The target is the CARD domain-containing protein from Trichoplax sp. H2.

Target sequence: MEGWNYIDNALRIYENHLCDHLPIEELLTDIKNENLISEEEYKLINSKSSRQQKNRTLCSLLKSKKKDKTNMTSFCNLLCLQPDLKVQKFGWILHDAANDSGTVTNSKL

Starting minibinder sequence: NVEEAIDKLMDILLEASQEIKRLVREGKLVTEEQVKEVYSNKLDEKIGDFPLSDEERSRVKKKLSEMISWMAENIMAQAAQ

In silico complex, binder last:
């Protein structure tokens, strides 16, 4: 369980990058289908007026939740399918943090 | 240093992904192993641009080979959709 604080730390460190770059309108249904958020949380995110507020809300919800390797791997896969290379790079970094306690990734992005 | 090299080489490999994905869609790369080989060849070509000792180079290659394996898996899964 102690290794999972690196995932939360990676989310905290990279939150501004995520807020600027994550194409949440294209991802949100898949995020719900992977059970990373509830139907109620999906509606909450959709109620926000801007992409940046939607992304900030998502990051806050993800930080508040119990995480396991399977769910985080699924989230990382969704990121790596995006056309934006910075989003793909964050997917790599987060996947590494989930599997290796972030030895390399804590200083990147 | 090692962390800087990994960061910049990740950017290089991600840029190469666009051509690799195209080759997979066109059927010119058909196995995960072929995709890994293309990535690994690009890594070997570009890693020499960094002032790394032999030991540092080995560490960089090890880490990025793990990431290459995961990328190749993702590309082949994406192509199957």
């Amino acid at each position: 369980m102690e290794g999972w604080n690196y995932i939360d730390n990676a989310l905290r460190i990279y939150e501004n990058h995520l807020c600027d770059h994550l194409p949440i309108e294209e991802l949100l249904t898949d995020i719900k289908n992977e059970n990373l958020i509830s139907e109620e949380e999906y509606k909450l995110i959709n109620s926000k007026s801007s992409r940046q507020q939607k992304n900030r809300t998502l990051c806050s919800l993800l930080k508040s939740k119990k995480k396991d390797k399977t769910n985080m791997t699924s989230f990382c896969n969704l990121l790596c399918l995006q056309p934006d290379l910075k989003v793909q790079k964050f997917g790599w970094i987060l996947h590494d943090a989930a599997n290796d306690s972030g030895t390399v990734t804590n200083s990147k992005l | 240093n090692v962390e800087e090299a990994i960061d910049k080489l990740m950017d290089i490999l991600l840029e190469a992904s666009q051509e690799i994905k195209r080759l997979v869609r066109e059927g010119k790369l058909v196995t995960e192993e072929q995709v890994k080989e293309v990535y690994s060849n690009k890594l070997d070509e570009k890693i020499g641009d960094f002032p790394l000792s032999d030991e540092e180079r080995s560490r960089v290659k090890k880490k990025l080979s793990e990431m290459i394996s995961w990328m190749a898996e993702n590309i082949m899964a994406q192509a199957a959709q």

All structures and shifts in binding here come from a computational model, and none is measured.

Problem: Pick the word for the predicted binding of the L14I/Q18N candidate, compared with the starting design: stronger or weaker?

Solution: Stronger, and both changes are kept. On binder helix 1, I14 retains leucine's contacts with target K89 and W92 and adds L85. Binder Q18 only grazes target L85 and Q88, and the shorter N18 has no lasting partner. Elsewhere, binder K21, Y39 and N74 pick up target C80, W92 and N77 respectively, so the benefit may come from better seating overall.

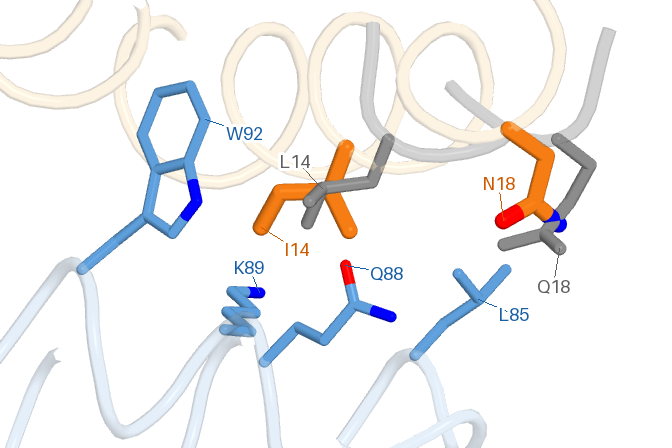
L14I/Q18N near target L85, Q88, K89 and W92, with old side chains in gray, new ones in orange and target residues in blue. Each close-up shows one of several predicted models, with close polar atoms joined by dashes; the discussion ignores those that don't recur across predictions.

Problem: What happens to predicted binding if we add M67Q/M71I?

Solution: It improves, and both changes carry forward. On binder helix 3, Q67 lies against target W92 and D96 as methionine does, but also hydrogen-bonds to H95 and the backbone of W92. Binder I71 preserves the contacts with target C80 and W92. An amide plausibly suits this partly polar patch, though the two changes are not tested separately.

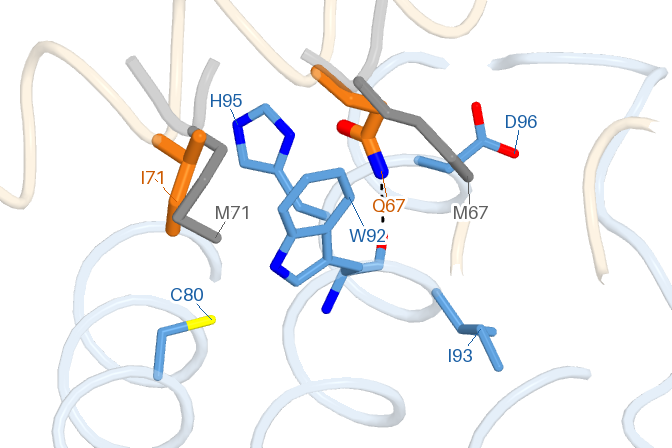
M67Q/M71I beside target C80, W92, H95 and D96.

Problem: In the model, does R59W/K63F tighten or loosen the complex?

Solution: It loosens it greatly, and the pair is dropped. On binder helix 3, W59 reaches target V104, where arginine has no stable contact. Binder F63 still touches target D96 but cannot form lysine's salt bridge, and binder M10 and Y39 lose target W92. Leaving a carboxylate beside an uncharged ring is one likely cost.

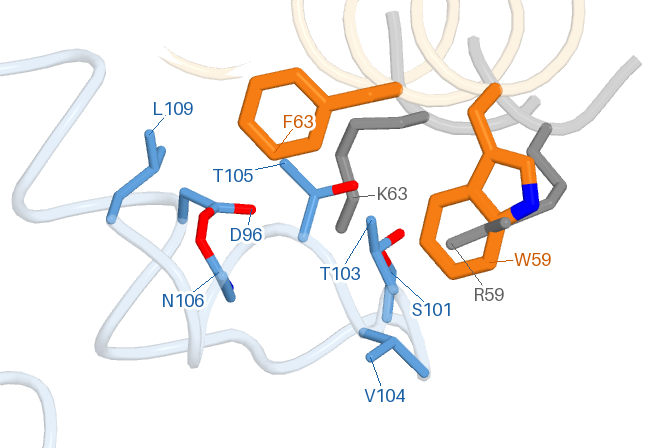
R59W/K63F with target D96, T103, V104 and their neighbours.

Problem: Where does K21M/Q78A stand in predicted binding, relative to the best design so far?

Solution: About level, so it is not adopted. On binder helix 1, K21 hydrogen-bonds to the backbone of target C80, whereas M21 rests against target L81. On helix 3, A78 touches that leucine just as glutamine does. New hydrogen bonds from binder W70 and N74 to target H95 and N77 may help offset the lost one.

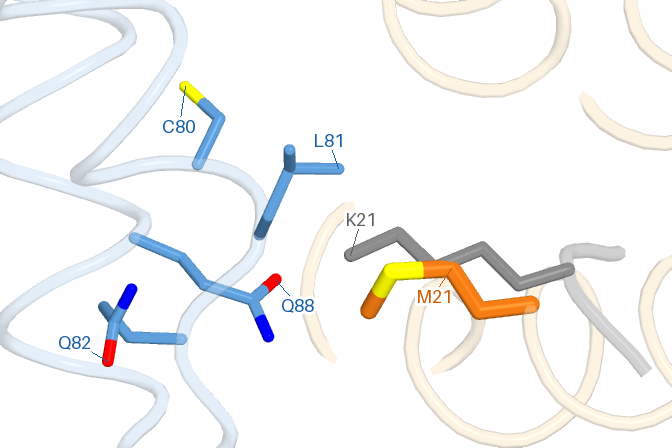
K21M near target C80, L81, Q82 and Q88.

Problem: Is the E3Q/L13H candidate expected to bind more strongly or more weakly?

Solution: Far more weakly, and it is discarded. Both positions lie on binder helix 1, where E3 has no regular partner and L13 sits against target W92. The model cannot place this candidate reliably, so its contacts are unknown. A polar histidine may be a poor substitute for leucine against the target's indole ring.

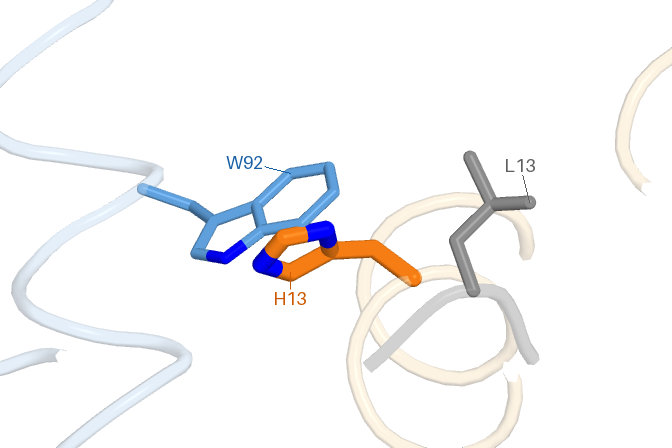
L13H beside target W92, with the candidate laid onto the earlier design's pose.

Problem: How does computed binding respond if we go with I14V/Q67L?

Solution: It is roughly unchanged, so the binder retains I14 and Q67. The smaller V14 reaches the same target residues: L85, Q88, K89 and W92. Binder L67 stays against target W92 and D96 but gives up glutamine's hydrogen bonds. Those bonds therefore seem dispensable here, perhaps because nonpolar contact compensates.

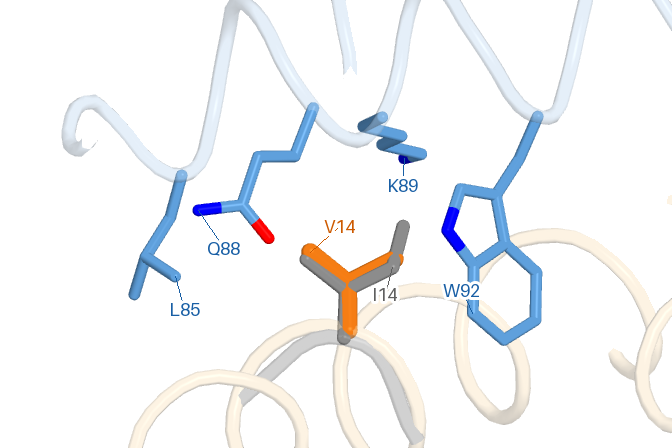
I14V among target L85, Q88, K89 and W92.

Problem: Does Y39L/I71V make the modelled complex tighter or looser?

Solution: Neither, and the best design so far stands. On binder helix 2, L39 loses tyrosine's contact with target W92. Binder V71, a carbon smaller than isoleucine, keeps target W92 but no longer reaches C80. These losses carry no clear penalty, which suggests that the contacts are secondary.

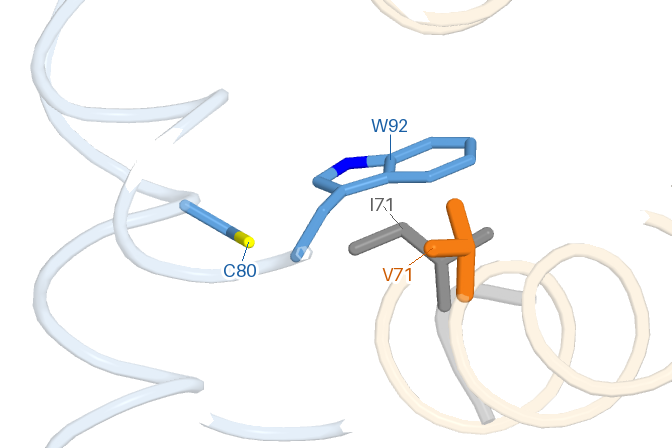
I71V next to target C80 and W92.

Problem: Does N74L/Q78A come out ahead of or behind the best design so far in predicted binding?

Solution: Ahead, and both changes stay. Near the end of binder helix 3, N74 touches target N77, while L74 spans both N77 and L81. Binder A78 maintains glutamine's contact with target L81. Two nonpolar side chains probably make a better setting for that leucine, although neither change is tried alone.

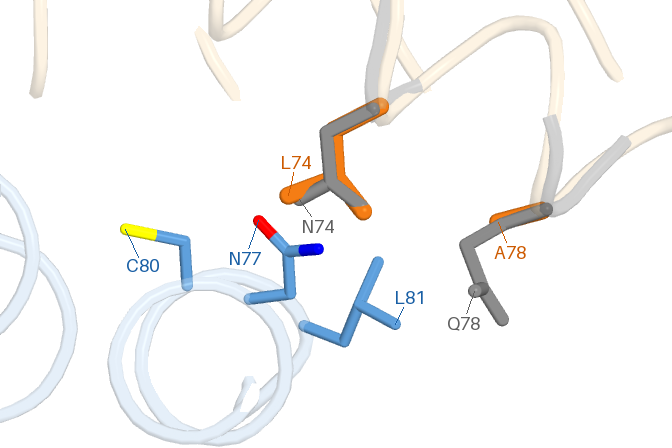
N74L/Q78A alongside target N77, C80 and L81.

Problem: Stronger or weaker: which describes the predicted binding of L13R/K21V?

Solution: Weaker, so neither change is kept. Binder R13 still lies against target W92 and adds a salt bridge to D96, but V21 loses lysine's hydrogen bond to the target C80 backbone. The binder also shifts, separating its I14 from target L85 and its N18 from target P83. The new charge pair apparently cannot make up for these losses.

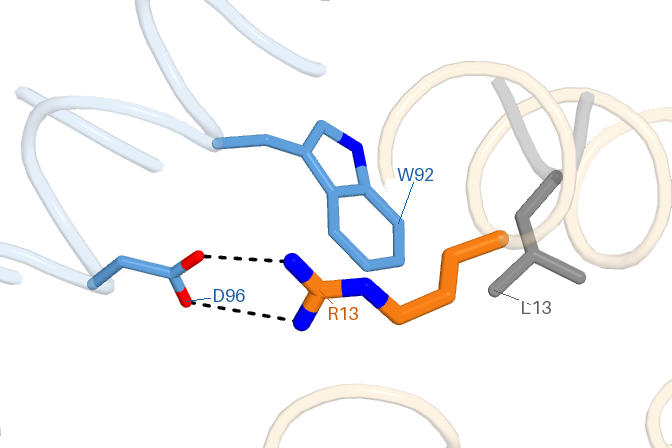
L13R with target W92 and D96.

Problem: What does the model expect of binding if we introduce D11Y/W70M?

Solution: It gets much weaker, and the candidate is set aside. On binder helix 3, W70 covers target C76, C80, W92 and H95 and hydrogen-bonds to N77, while M70 reaches only H95. On helix 1, Y11 touches target K89 without aspartate's salt bridge, and binder D7 loses its own bridge to that lysine. Both the lost ring and the lost charge pairing could contribute.

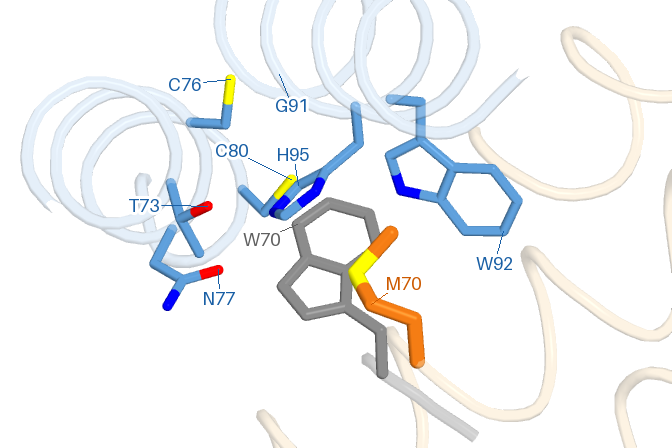
W70M amid target C76, N77, C80, W92 and H95.

Problem: Is the complex predicted to tighten or loosen with K21E/L74K?

Solution: It loosens sharply, so the binder keeps K21 and L74. The carboxylate of E21 cannot donate lysine's hydrogen bond to the target C80 backbone and only brushes that residue. Binder K74 retains target N77 but trades L81 for C80. A charge probably suits this largely nonpolar patch less well than leucine does.

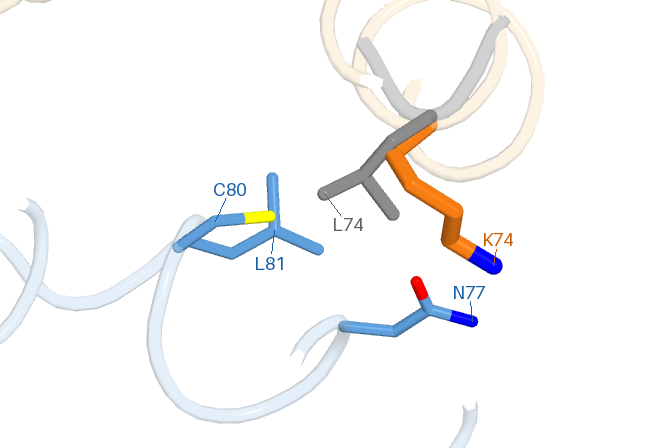
L74K near target N77, C80 and L81.

Problem: How does L13I/K21M compare with the best design so far in computed binding?

Solution: It falls behind and is not retained. Binder I13 still meets target W92, and M21 again exchanges the hydrogen bond to target C80 for contact with L81. Meanwhile, binder W70 loses target W92. Since K21M is tolerated earlier alongside Q78A, isoleucine's branching may be disturbing the fit around that tryptophan, but the backgrounds differ.

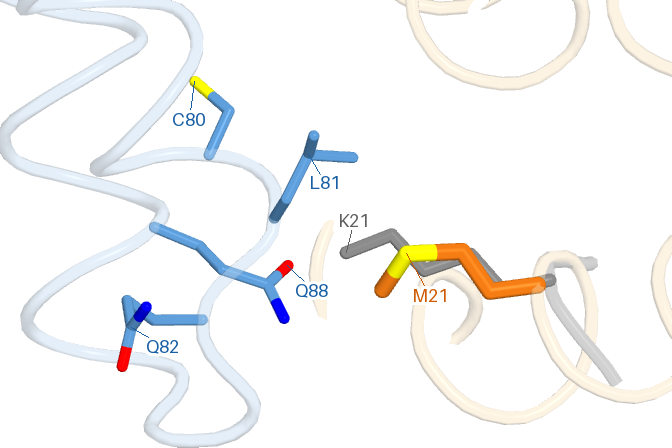
K21M, from the L13I/K21M candidate, beside target C80, L81, Q82 and Q88.

Problem: Choose a word for the modelled binding of N18L/L74F: stronger or weaker?

Solution: Weaker, and the pair is dropped. In the best design so far, binder N18 hydrogen-bonds to target Q88 and the P83 backbone, and L18 replaces both bonds with nonpolar contact to L85. Binder F74 keeps target N77 and L81, but binder A78 loses L81. The missing hydrogen bonds, crowding by the larger ring, or both may be responsible.

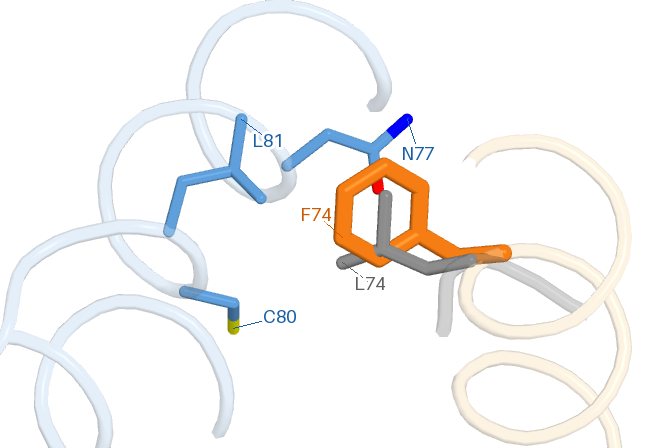
L74F with target N77, C80 and L81.

Problem: What happens to predicted binding with I6Y/I14M?

Solution: It improves, and both changes are adopted. Near the start of binder helix 1, I6 has no persistent contact at this stage. The longer Y6 lies against target D96, V104 and L109 and hydrogen-bonds to D96, a mixed surface that plausibly suits a ring bearing a hydroxyl. The flexible binder M14 keeps target L85, K89 and W92 and also reaches Q88. Either change could supply the gain.

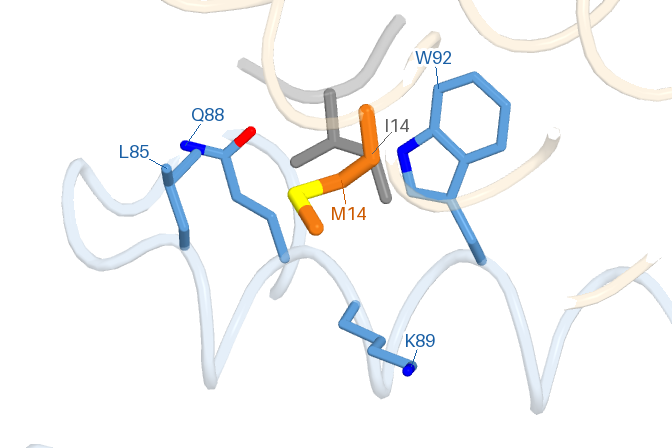
I14M beside target L85, Q88, K89 and W92.

Problem: According to the model, does E3K/W70S tighten or loosen the hold on the target?

Solution: It loosens it greatly, and neither change survives. No trustworthy placement emerges, so only the old contacts offer clues. Binder E3 merely skims target T105 and K108, whereas W70 stretches from target C76 and C80 to W92 and H95. Serine is probably too small to fill that space, and a lysine near target K108 might add repulsion.

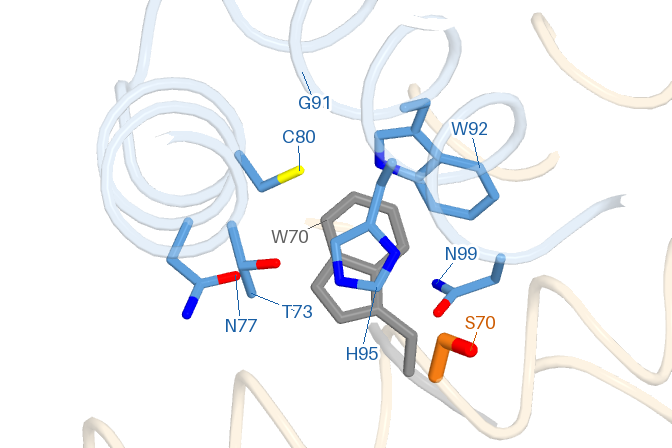
W70S superimposed on the earlier design's pose, near target N77, C80, W92 and H95.

Problem: Where does the predicted binding of K21L/Q67P fall relative to the best design so far?

Solution: Far behind, so it is rejected. The model finds no dependable arrangement for this complex. Leucine cannot reproduce the hydrogen bond from binder K21 to target C80, nor proline those from Q67 to target W92 and H95. Because the earlier L67 candidate does without the latter bonds, the likelier trouble at position 67 is proline distorting binder helix 3.

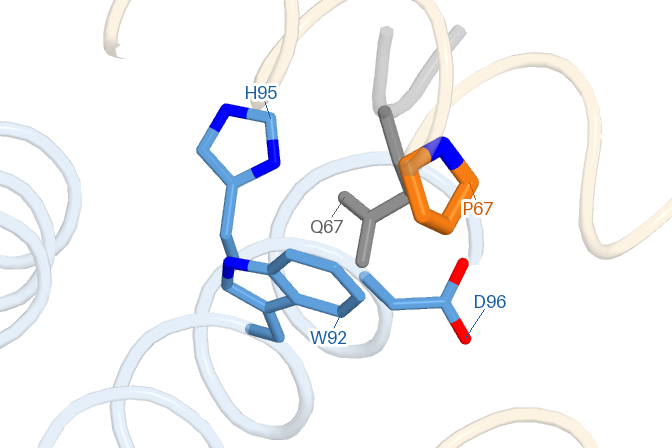
Q67P overlaid on the earlier design's pose, with target W92, H95 and D96.

Problem: Should we expect stronger or weaker binding from M14P/I71Y?

Solution: The prediction is weaker, and the changes are not kept. Binder P14 holds on to target K89 and W92 but loses L85 and Q88, and it may strain helix 1. The bulkier Y71 keeps target W92 but loses C80. The salt bridge from binder K63 to target D96 also disappears, and a new one from binder E15 to target K89 apparently does not compensate.

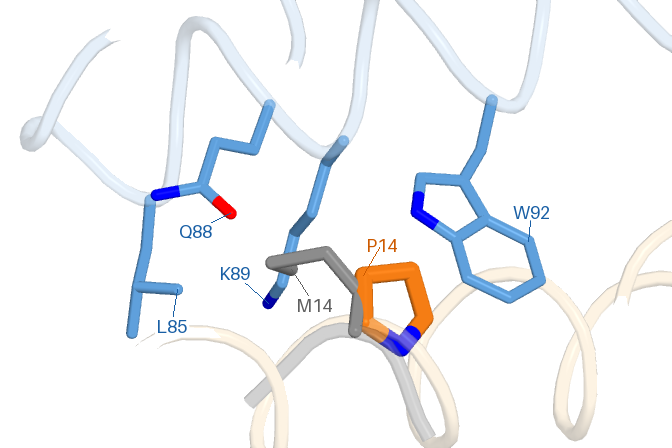
M14P near target L85, Q88, K89 and W92.

The best design overall is the one formed by adding I6Y/I14M. Relative to the start it carries I6Y/L14M/Q18N/M67Q/M71I/N74L/Q78A, and it is predicted to bind far better, with a confidently modelled interface.

Final sequence: NVEEAYDKLMDILMEASNEIKRLVREGKLVTEEQVKEVYSNKLDEKIGDFPLSDEERSRVKKKLSEQISWIAELIMAAAAQ

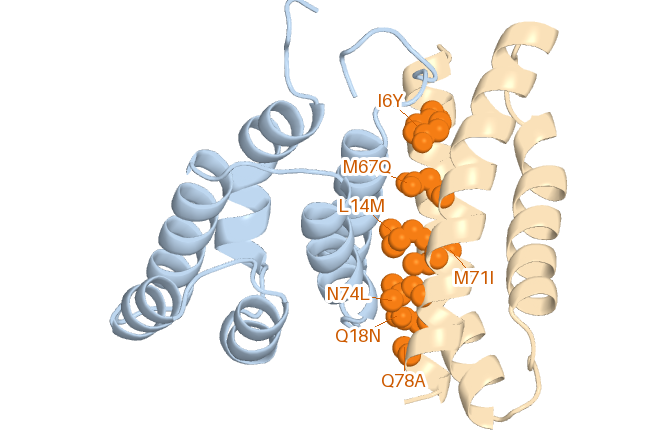
The whole final complex, with the target in pale blue, the binder in pale orange and side chains that differ from the start as orange spheres.

The predictions favor a binder that surrounds target W92 with mostly nonpolar side chains, here M10, L13 and M14 on helix 1 and W70 and I71 on helix 3. A large aromatic at binder position 70 appears especially valuable, since it also covers target C76, C80 and H95. Beside this core, they favor the binder's nonpolar L74 and A78 against target L81, and its Y6 across target D96, V104 and L109. Binder position 67 accepts glutamine or leucine, and modest trimming at 14, 39 and 71 seems tolerated.

Around the edge, the predictions favor matched polar partners: acidic binder D11 for target K89, basic binder K63 for target D96, and hydrogen-bond donors at binder 18 and 21 for the target backbone at P83 and C80. They disfavor candidates that shrink binder W70, replace L13, swap the salt-bridging residues for aromatics, combine an acid at 21 with a lysine at 74, or put proline into either contact helix. Because every candidate carries two changes, each preference for a single position remains an inference.